Interviewer: How does a small helical protein grip a site made largely of loops, where prolines and hydrophobic side chains lie among charges of both signs? That is the problem posed by this fumarylacetoacetase-like C-terminal domain-containing protein from Rhodobacterales.

The target is: MNIGSFLHRDQALYGVFNGETVAPASPGLIAQYPTLRDLLDAEKSEALKGSVNLSATIPIAEITFQPPIPNPRKIICVGMNYPKPYPVDGVAPPSPEHIILFGKEIETLVGHGATLEVPRGTPADSFDYEGEIAVVIGKTARHVTPVQAMDHVLGYAPFNDGSVREWQKHSIYAGKNFANSGSWGPWIATANDLPPVEDLHLTVTLNGETLQSAYGQEMIFSLPEQIAYASSLFTLYPGDVIATGSPDGTGGSRVPKRYLRAHDVLTISIQGIGTLSNAVS

The starting minibinder is: GRRRRRLRRFLRGIGSGRYFEYLVNILEKLLKKNPNLTRDEAKEYMEKFVDEDYTFEFELTFNEMFRILKQ

Modelled complex:
């Protein structure tokens, strides 16, 4: 099931996506659970299968996509979670000894089809993409073990961890939290309808050129490890987002460097889920 | 040696100590082959080996790593 949030004629809705249409949640369901997060908090996501109005489907061309959960309690990102090639002397850099975890503010993320905002001034000179598999929490997790962790997953979505590399030298927070610099969507594909996360294929293109390609099995810290770790710090609530790391091929890692520029088109695809697409302003 | 003990002491408490020992090894080789490099030239060279998620820690530590290795 592909679920997400959108605007139609300025009304905030959520529903089930199928090809080029979306079936909105019924007026009764939205009256009780005004946002998709409210539905997830009540553990009623399965109610969407019976509560959508198939006779009232809306063409995707008529909607504005939002982030699939526009109001998560938190957005957590994992850094340095994929192996990097080492072109000098054939020795790879060591993996991190501990999970690198940082947060992104809600204001940093736009939905599918929206414009990524080029930062004003010199931050524009190092504006970069990171394609990632995002994981959405479907059931409250606190102090869960890795064995228990996957029971708490709702599903997955493409994610762009938009970055300003020169500001990362100030702090991770400064480089990762420019307004409208990243995105995720178009929707969440529920995990029950997909292969294991290890088999998911992430692909990033810029103006049609493939710049990143990796499978979830390449993660250094597995998704169960990430969920267990994060749940030991605080409660993971339904609708919380974990961006699970980006593979090799970011613009800043390339020779020559290839940062985002106005009029670029970035896509991030996960096989079996969908394609997140954003123009750069 | 003495320089390595000073470097380990300086880098103690960085949660990525193995990664920074890896960077120190690269910098030491660079300076051995190129003893006349300026600090800024060495820093620019080293930046291609620094993971984007460690750039803040690199900014905090590079000047001292360079100073210790040049002694």
């Amino acid at each position: 099931m592909n679920i997400g949030s959108f605007l139609h004629r300025d009304q905030a809705l959520y529903g089930v996506f199928n090809g080029e249409t979306v079936a909105p949640a019924s007026p009764g369901l939205i009256a009780q659970y005004p946002t998709l997060r409210d539905l997830l908090d009540a553990e009623k996501s399965e109610a969407l299968k019976g509560s959508v109005n198939l006779s009232a489907t809306i063409p995707i061309a008529e909607i504005t996509f939002q982030p699939p959960i526009p109001n998560p309690r938190k957005i957590i990102c994992v850094g340095m979670n994929y192996p990097k090639p080492y072109p000098v002397d054939g020795v790879a850099p060591p993996s991190p000894e501990h999970i690198i975890l940082f947060g992104k503010e809600i204001e940093t993320l736009v939905g599918h089809g929206a414009t990524l905002e080029v930062p004003r001034g010199t931050p524009a000179d190092s504006f970069d993409y990171e394609g990632e598999i995002a994981v959405v929490i479907g059931k409250t997790a606190r102090h869960v073990t890795p064995v228990q962790a996957m029971d708490h997953v709702l599903g997955y979505a493409p994610f762009n961890d938009g970055s300003v590399r020169e500001w990362q030298k100030h702090s991770i927070y400064a480089g990762k939290n420019f307004a409208n610099s990243g995105s995720w969507g178009p929707w969440i594909a529920t995990a029950n309808d997909l292969p294991p996360v290890e088999d998911l294929h992430l692909t990033v293109t810029l103006n049609g050129e493939t710049l990143q390609s990796a499978y979830g099995q390449e993660m250094i810290f597995s998704l169960p490890e990430q969920i267990a770790y994060a749940s030991s710090l605080f409660t993971l609530y339904p609708g919380d987002v974990i961006a699970t790391g980006s593979p090799d091929g970011t613009g800043g890692s390339r020779v020559p460097k290839r940062y985002l520029r106005a009029h670029d088109v970035l896509t991030i695809s996960i096989q079996g889920i969908g394609t997140l697409s954003n123009a750069v302003s | 040696g003495r320089r390595r003990r000073r470097l380990r002491r300086f880098l103690r408490g960085i949660g990525s100590g193995r990664y920074f020992e890896y960077l120190v090894n690269i910098l030491e080789k660079l300076l051995k082959k190129n003893p006349n490099l300026t600090r800024d030239e060495a820093k620019e060279y080293m930046e291609k080996f620094v993971d984007e998620d460690y750039t803040f820690e690199f900014e905090l530590t590079f000047n001292e790593m360079f100073r210790i290795l040049k002694q």

Designer: All structures and outcomes here are computed predictions, with no binding measurements behind them. Positions up to 71 are the binder's, and every higher number we mention is the target's. Each design is compared with the template, the best design so far.

Interviewer: Take Y to E at position 19, E to L at 52 and D to E at 53. Y19 rests on M80, P93 and P94, E52 forms a salt bridge with R165, and D53 hydrogen-bonds to M80's backbone.

Designer: The design underperforms badly in silico, with no reliable placement on the target. Putting a charge against methionine and prolines may be costly, but the three effects cannot be separated.

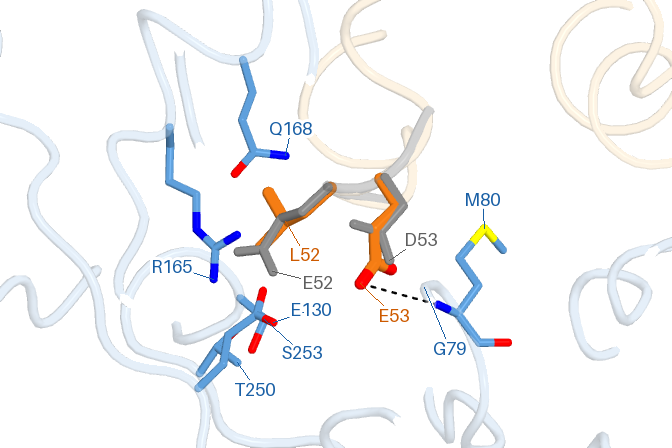
E to L at 52 and D to E at 53 near M80, R165 and Q168, with old side chains gray, new ones orange and target residues blue. These views use one predicted model apiece and draw its polar contacts as dashes; some don't hold up in repeat predictions, and the text doesn't count them.

Interviewer: What about S to E at position 16, R to K at 18, Y to W at 22 and K to E at 48? S16 grazes E97, R18 pairs with its charge, Y22 lies on Y86, P93 and P94, and K48 has no stable partner.

Designer: The modelled interface improves, making this the template. W22 covers A92 and both prolines and hydrogen-bonds to the V91 and A92 backbone. E16 and K18 bond to E97's backbone, and E48 brushes K257. Tryptophan's broad ring and NH plausibly suit this loop, though credit is shared.

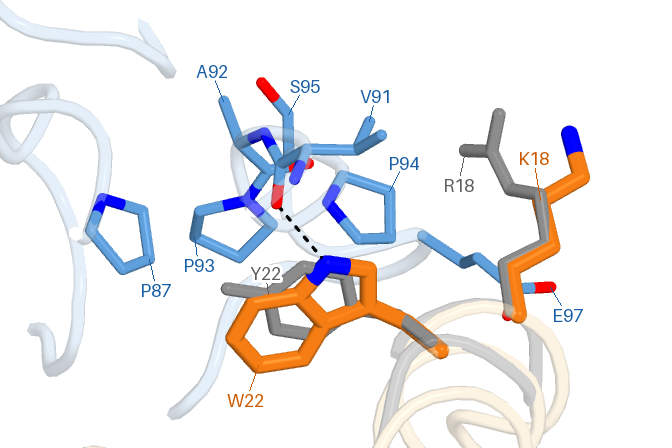
Y to W at 22 and R to K at 18 beside target residues V91 to E97.

Interviewer: Suppose K to H at position 18, E to W at 52 and D to L at 53. They contact E97, R165 and M80, respectively.

Designer: It is predicted to bind far worse and finds no convincing pose. Hydrophobic groups at 52 and 53 may fit poorly into their polar surroundings.

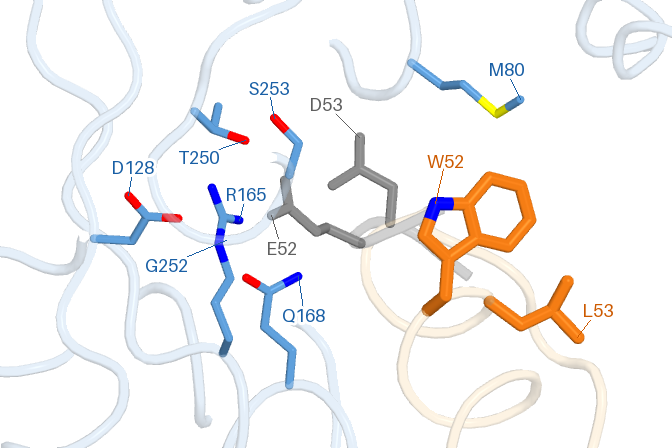
E to W at 52 and D to L at 53, overlaid on the template's pose near M80, R165 and Q168.

Interviewer: And Y to S at position 19, F to K at 49, T to A at 55 and N to D at 63? Y19 covers M80 and the prolines, T55 skims R165, Q168 and K169, and the others have no lasting contact here.

Designer: This is a much poorer predicted binder, again without a dependable pose. Losing Y19's ring is my suspect, since serine cannot cover that hydrophobic patch.

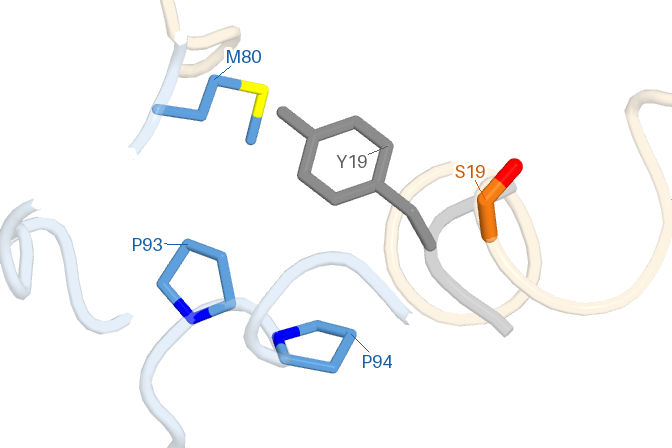
Y to S at 19 beside M80, P93 and P94.

Interviewer: Consider F to H at position 49, E to P at 52 and F to Y at 62. Only E52 holds the target steadily, through R165, Q168, T250 and S253, close to acidic D128 and E130.

Designer: This outperforms the template in silico and replaces it. P52 lies against R165 and keeps the backbone bond to Q168. H49, W22 and I26 meet V88, D53 bonds to Q168, and Y62 makes no stable contact. Proline may relieve charge repulsion and steady the start of helix 4.

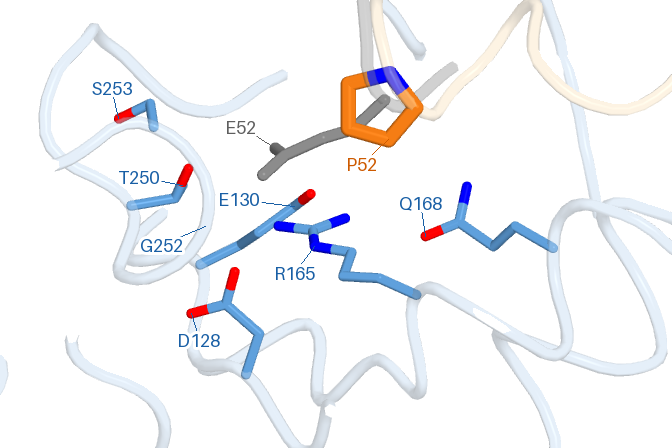
E to P at 52 among D128, E130, R165 and Q168.

Interviewer: How about D to Q at position 51, which touches M80, with P to S at 52, which meets R165 and Q168?

Designer: The modelled interface deteriorates sharply. Q51 shifts to S253, S52 loses its hold, and D53's bond to Q168 disappears. Serine also removes the acid, so proline's shape may matter, unless Q51 is responsible.

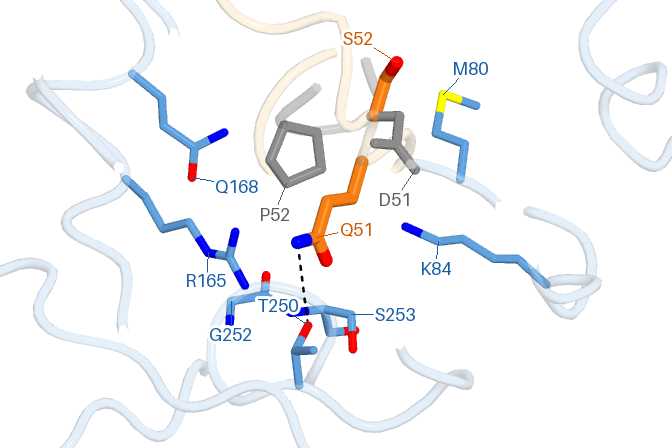
D to Q at 51 and P to S at 52 near M80, R165, Q168 and S253.

Interviewer: Take E to R at position 16, W to F at 22, D to S at 51 and Y to W at 54. E16 bonds to E97, W22 grips the proline loop, D51 touches M80, and Y54 sits on M80 and I100.

Designer: Predicted binding is far worse. S51 and W54 keep their partners, but F22, lacking a ring NH, loses the backbone bonds. Positions 16 to 18 also lose their bonds to E97. An opposite charge at 16 appears no substitute for backbone pairing.

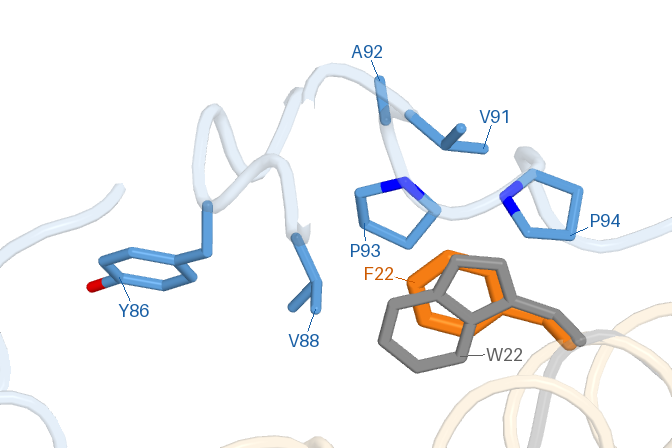
W to F at 22 against V88, V91, A92, P93 and P94.

Interviewer: What of K to R at position 18, I to V at 26, D to L at 51 and F to S at 56? Their partners are P94 and E97 for K18, V88 for I26, M80 for D51, and H170 and S171 for F56.

Designer: It underperforms in silico. R18 and V26 keep their contacts, but L51 moves to Y86 and S253, S56 touches only K169, and Y19 leaves M80. Lost packing probably outweighs a new salt bridge from E59 to K169.

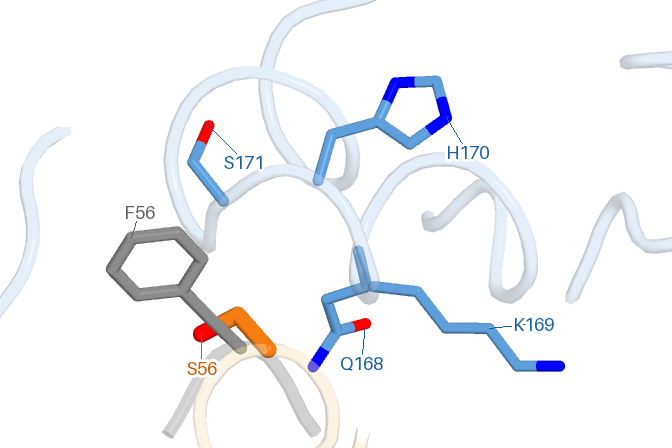
F to S at 56 near K169, H170 and S171.

Interviewer: Now I to R at position 26, D to P at 51, P to D at 52 and Y to F at 54. In the template they touch V88, M80, R165 and the M80–I100 pair, respectively.

Designer: The result is a far poorer predicted binder, despite salt bridges from R26 to D89 and D52 to R165. P51 and F54 keep their partners. Possible costs are the acid returning beside D128 and E130, and lost packing on V88.

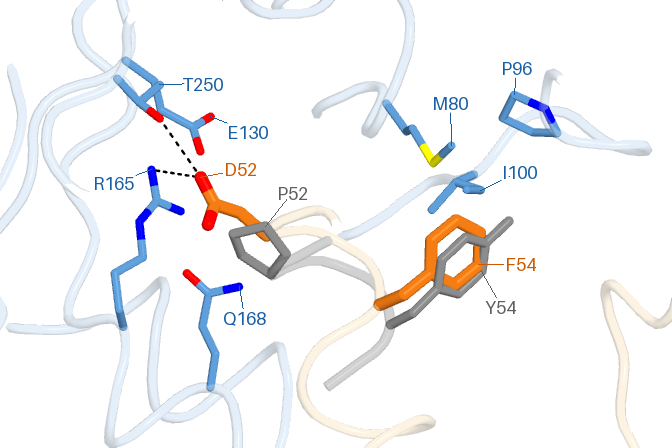
P to D at 52 and Y to F at 54 near M80, I100, E130 and R165.

Interviewer: And E to D at position 16, bonded to E97's backbone, with E to L at 59, which lies against K169?

Designer: This is predicted to bind better and becomes the template. Both keep their partners, and K29 now meets D89. The contacts explain little, although leucine could suit the hydrocarbon stem of K169.

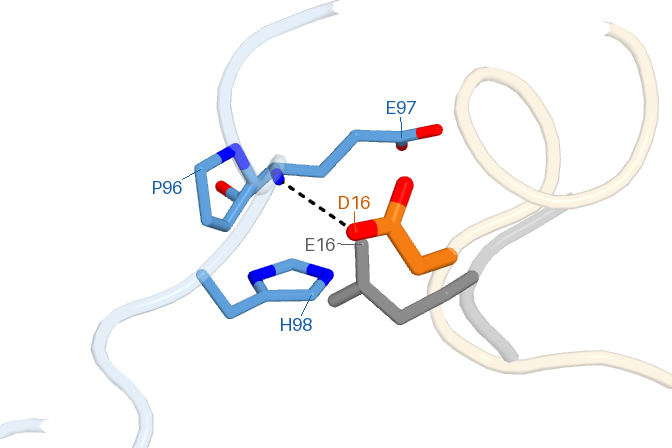
E to D at 16 beside P96, E97 and H98.

Interviewer: Consider G to R at position 17, Y to Q at 19 and F to Y at 56. G17's backbone bonds to E97, Y19 covers M80 and the prolines, and F56 meets H170 and S171.

Designer: The modelled interface deteriorates. R17 keeps its bond and Y56 adds K169, but Q19 hardly reaches its patch, and K18's bond to E97 goes. That again suggests a need for the ring at 19.

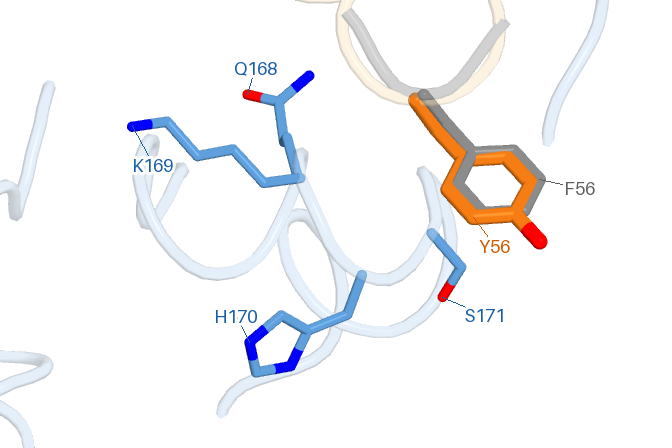
F to Y at 56 beside K169, H170 and S171.

Interviewer: What about Y to L at position 54, on M80 and I100, with T to A at 55, on K169?

Designer: Predicted binding is essentially unchanged, and the template stays. Both retain their contacts, so leucine seems to supply enough hydrophobic surface at 54, and threonine's hydroxyl looks dispensable.

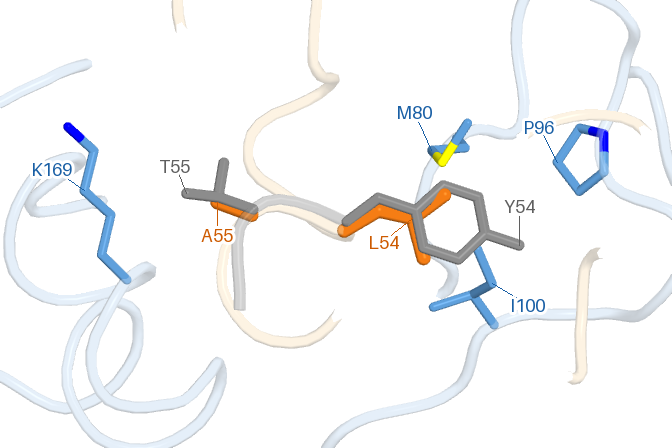
Y to L at 54 and T to A at 55 near M80, I100 and K169.

Interviewer: Suppose K to R at position 18, W to Y at 22, H to F at 49 and L to E at 59. These restore the starting residues where the template contacts E97, the proline loop, V88 and K169.

Designer: It underperforms heavily in silico. F49 and E59 keep their partners, but Y22 loses V88, V91 and the backbone bonds, while G17 and R18 no longer bond to E97. Tyrosine probably cannot place its donor where tryptophan does.

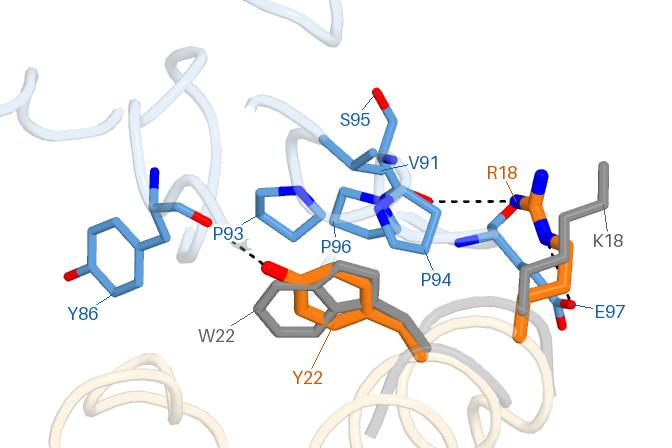
W to Y at 22 and K to R at 18 near V91, P93, P94 and E97.

Interviewer: Take W to V at position 22, K to N at 29, H to W at 49 and F to W at 56. The old residues meet the proline loop, D89, V88 and H170, respectively.

Designer: It is predicted to bind much worse, and no trustworthy pose emerges. Valine offers neither ring nor side-chain donor, though the two new tryptophans might also crowd the interface.

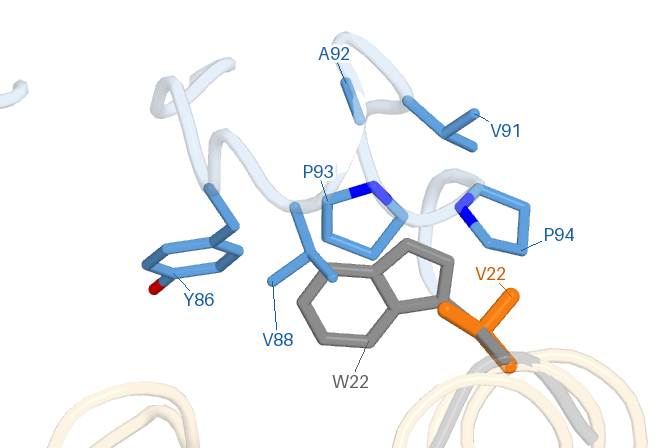
W to V at 22 beside V88, V91, A92, P93 and P94.

Interviewer: How about G to R at position 17, K to E at 32 and Y to L at 54? G17 bonds to E97, K32 has no steady partner, and Y54 covers M80 and I100.

Designer: It performs about equally in silico, so the template stands. R17 and L54 preserve those contacts, and E32 stays free. Position 17 presumably tolerates arginine because it works through its backbone.

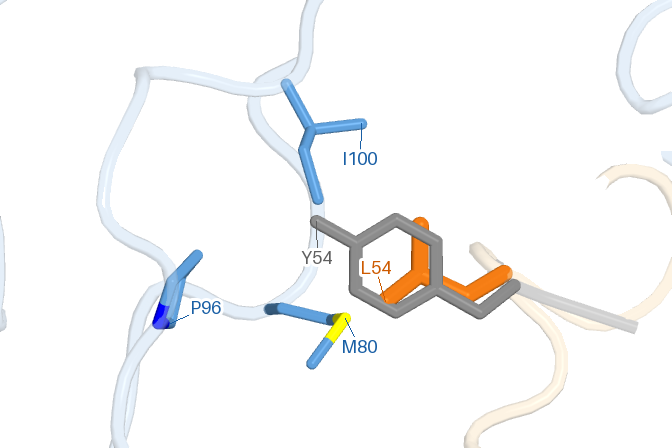
Y to L at 54 beside M80, P96 and I100.

Interviewer: And D to T at position 16, E to L at 47 and F to Y at 56? D16 bonds to E97, E47 pairs with K169, and F56 rests on H170 and S171.

Designer: This is a poorer predicted binder. Y56 keeps its partners, but L47 cannot form the salt bridge, T16 disengages, and G17 and K18 lose their E97 bonds. Either polar loss could be responsible.

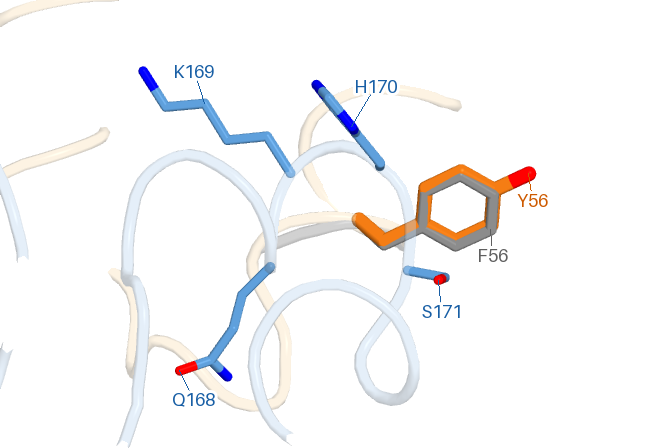
F to Y at 56 near Q168, K169, H170 and S171.

Interviewer: Which design comes out best overall?

Designer: The template carrying D16, K18, W22, E48, H49, P52, L59 and Y62. It is a far better predicted binder than the start, with a confidently modelled interface.

Its sequence is: GRRRRRLRRFLRGIGDGKYFEWLVNILEKLLKKNPNLTRDEAKEYMEEHVDPDYTFEFLLTYNEMFRILKQ

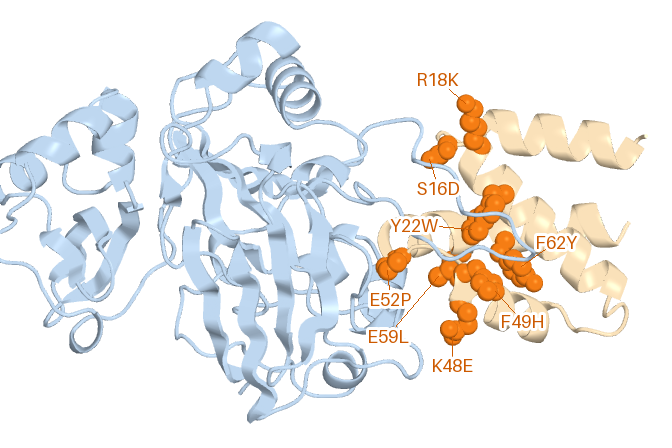
The final complex, with the target pale blue, the binder pale orange and side chains that differ from the start as orange spheres.

Interviewer: What does this target want from a binder?

Designer: Mutations came in groups, so single assignments remain inferences. The predictions favor Y19 over M80, P93 and P94, and W22 for both ring packing and hydrogen bonds to the loop's backbone. They favor a small acid at 16, with positions 16 to 18 bonding to E97, and I26 and H49 against V88.

Around helix 4, they favor D51 by M80, proline at 52, D53 bonding to M80 and Q168, tyrosine or leucine at 54, F56 on H170 and S171, and L59 along K169. E47 and E48 supply salt bridges to K169 and K257.

They disfavor losing the ring at 19, shrinking W22, replacing P52 or D53, and giving up packing or backbone bonds for an extra charge pair.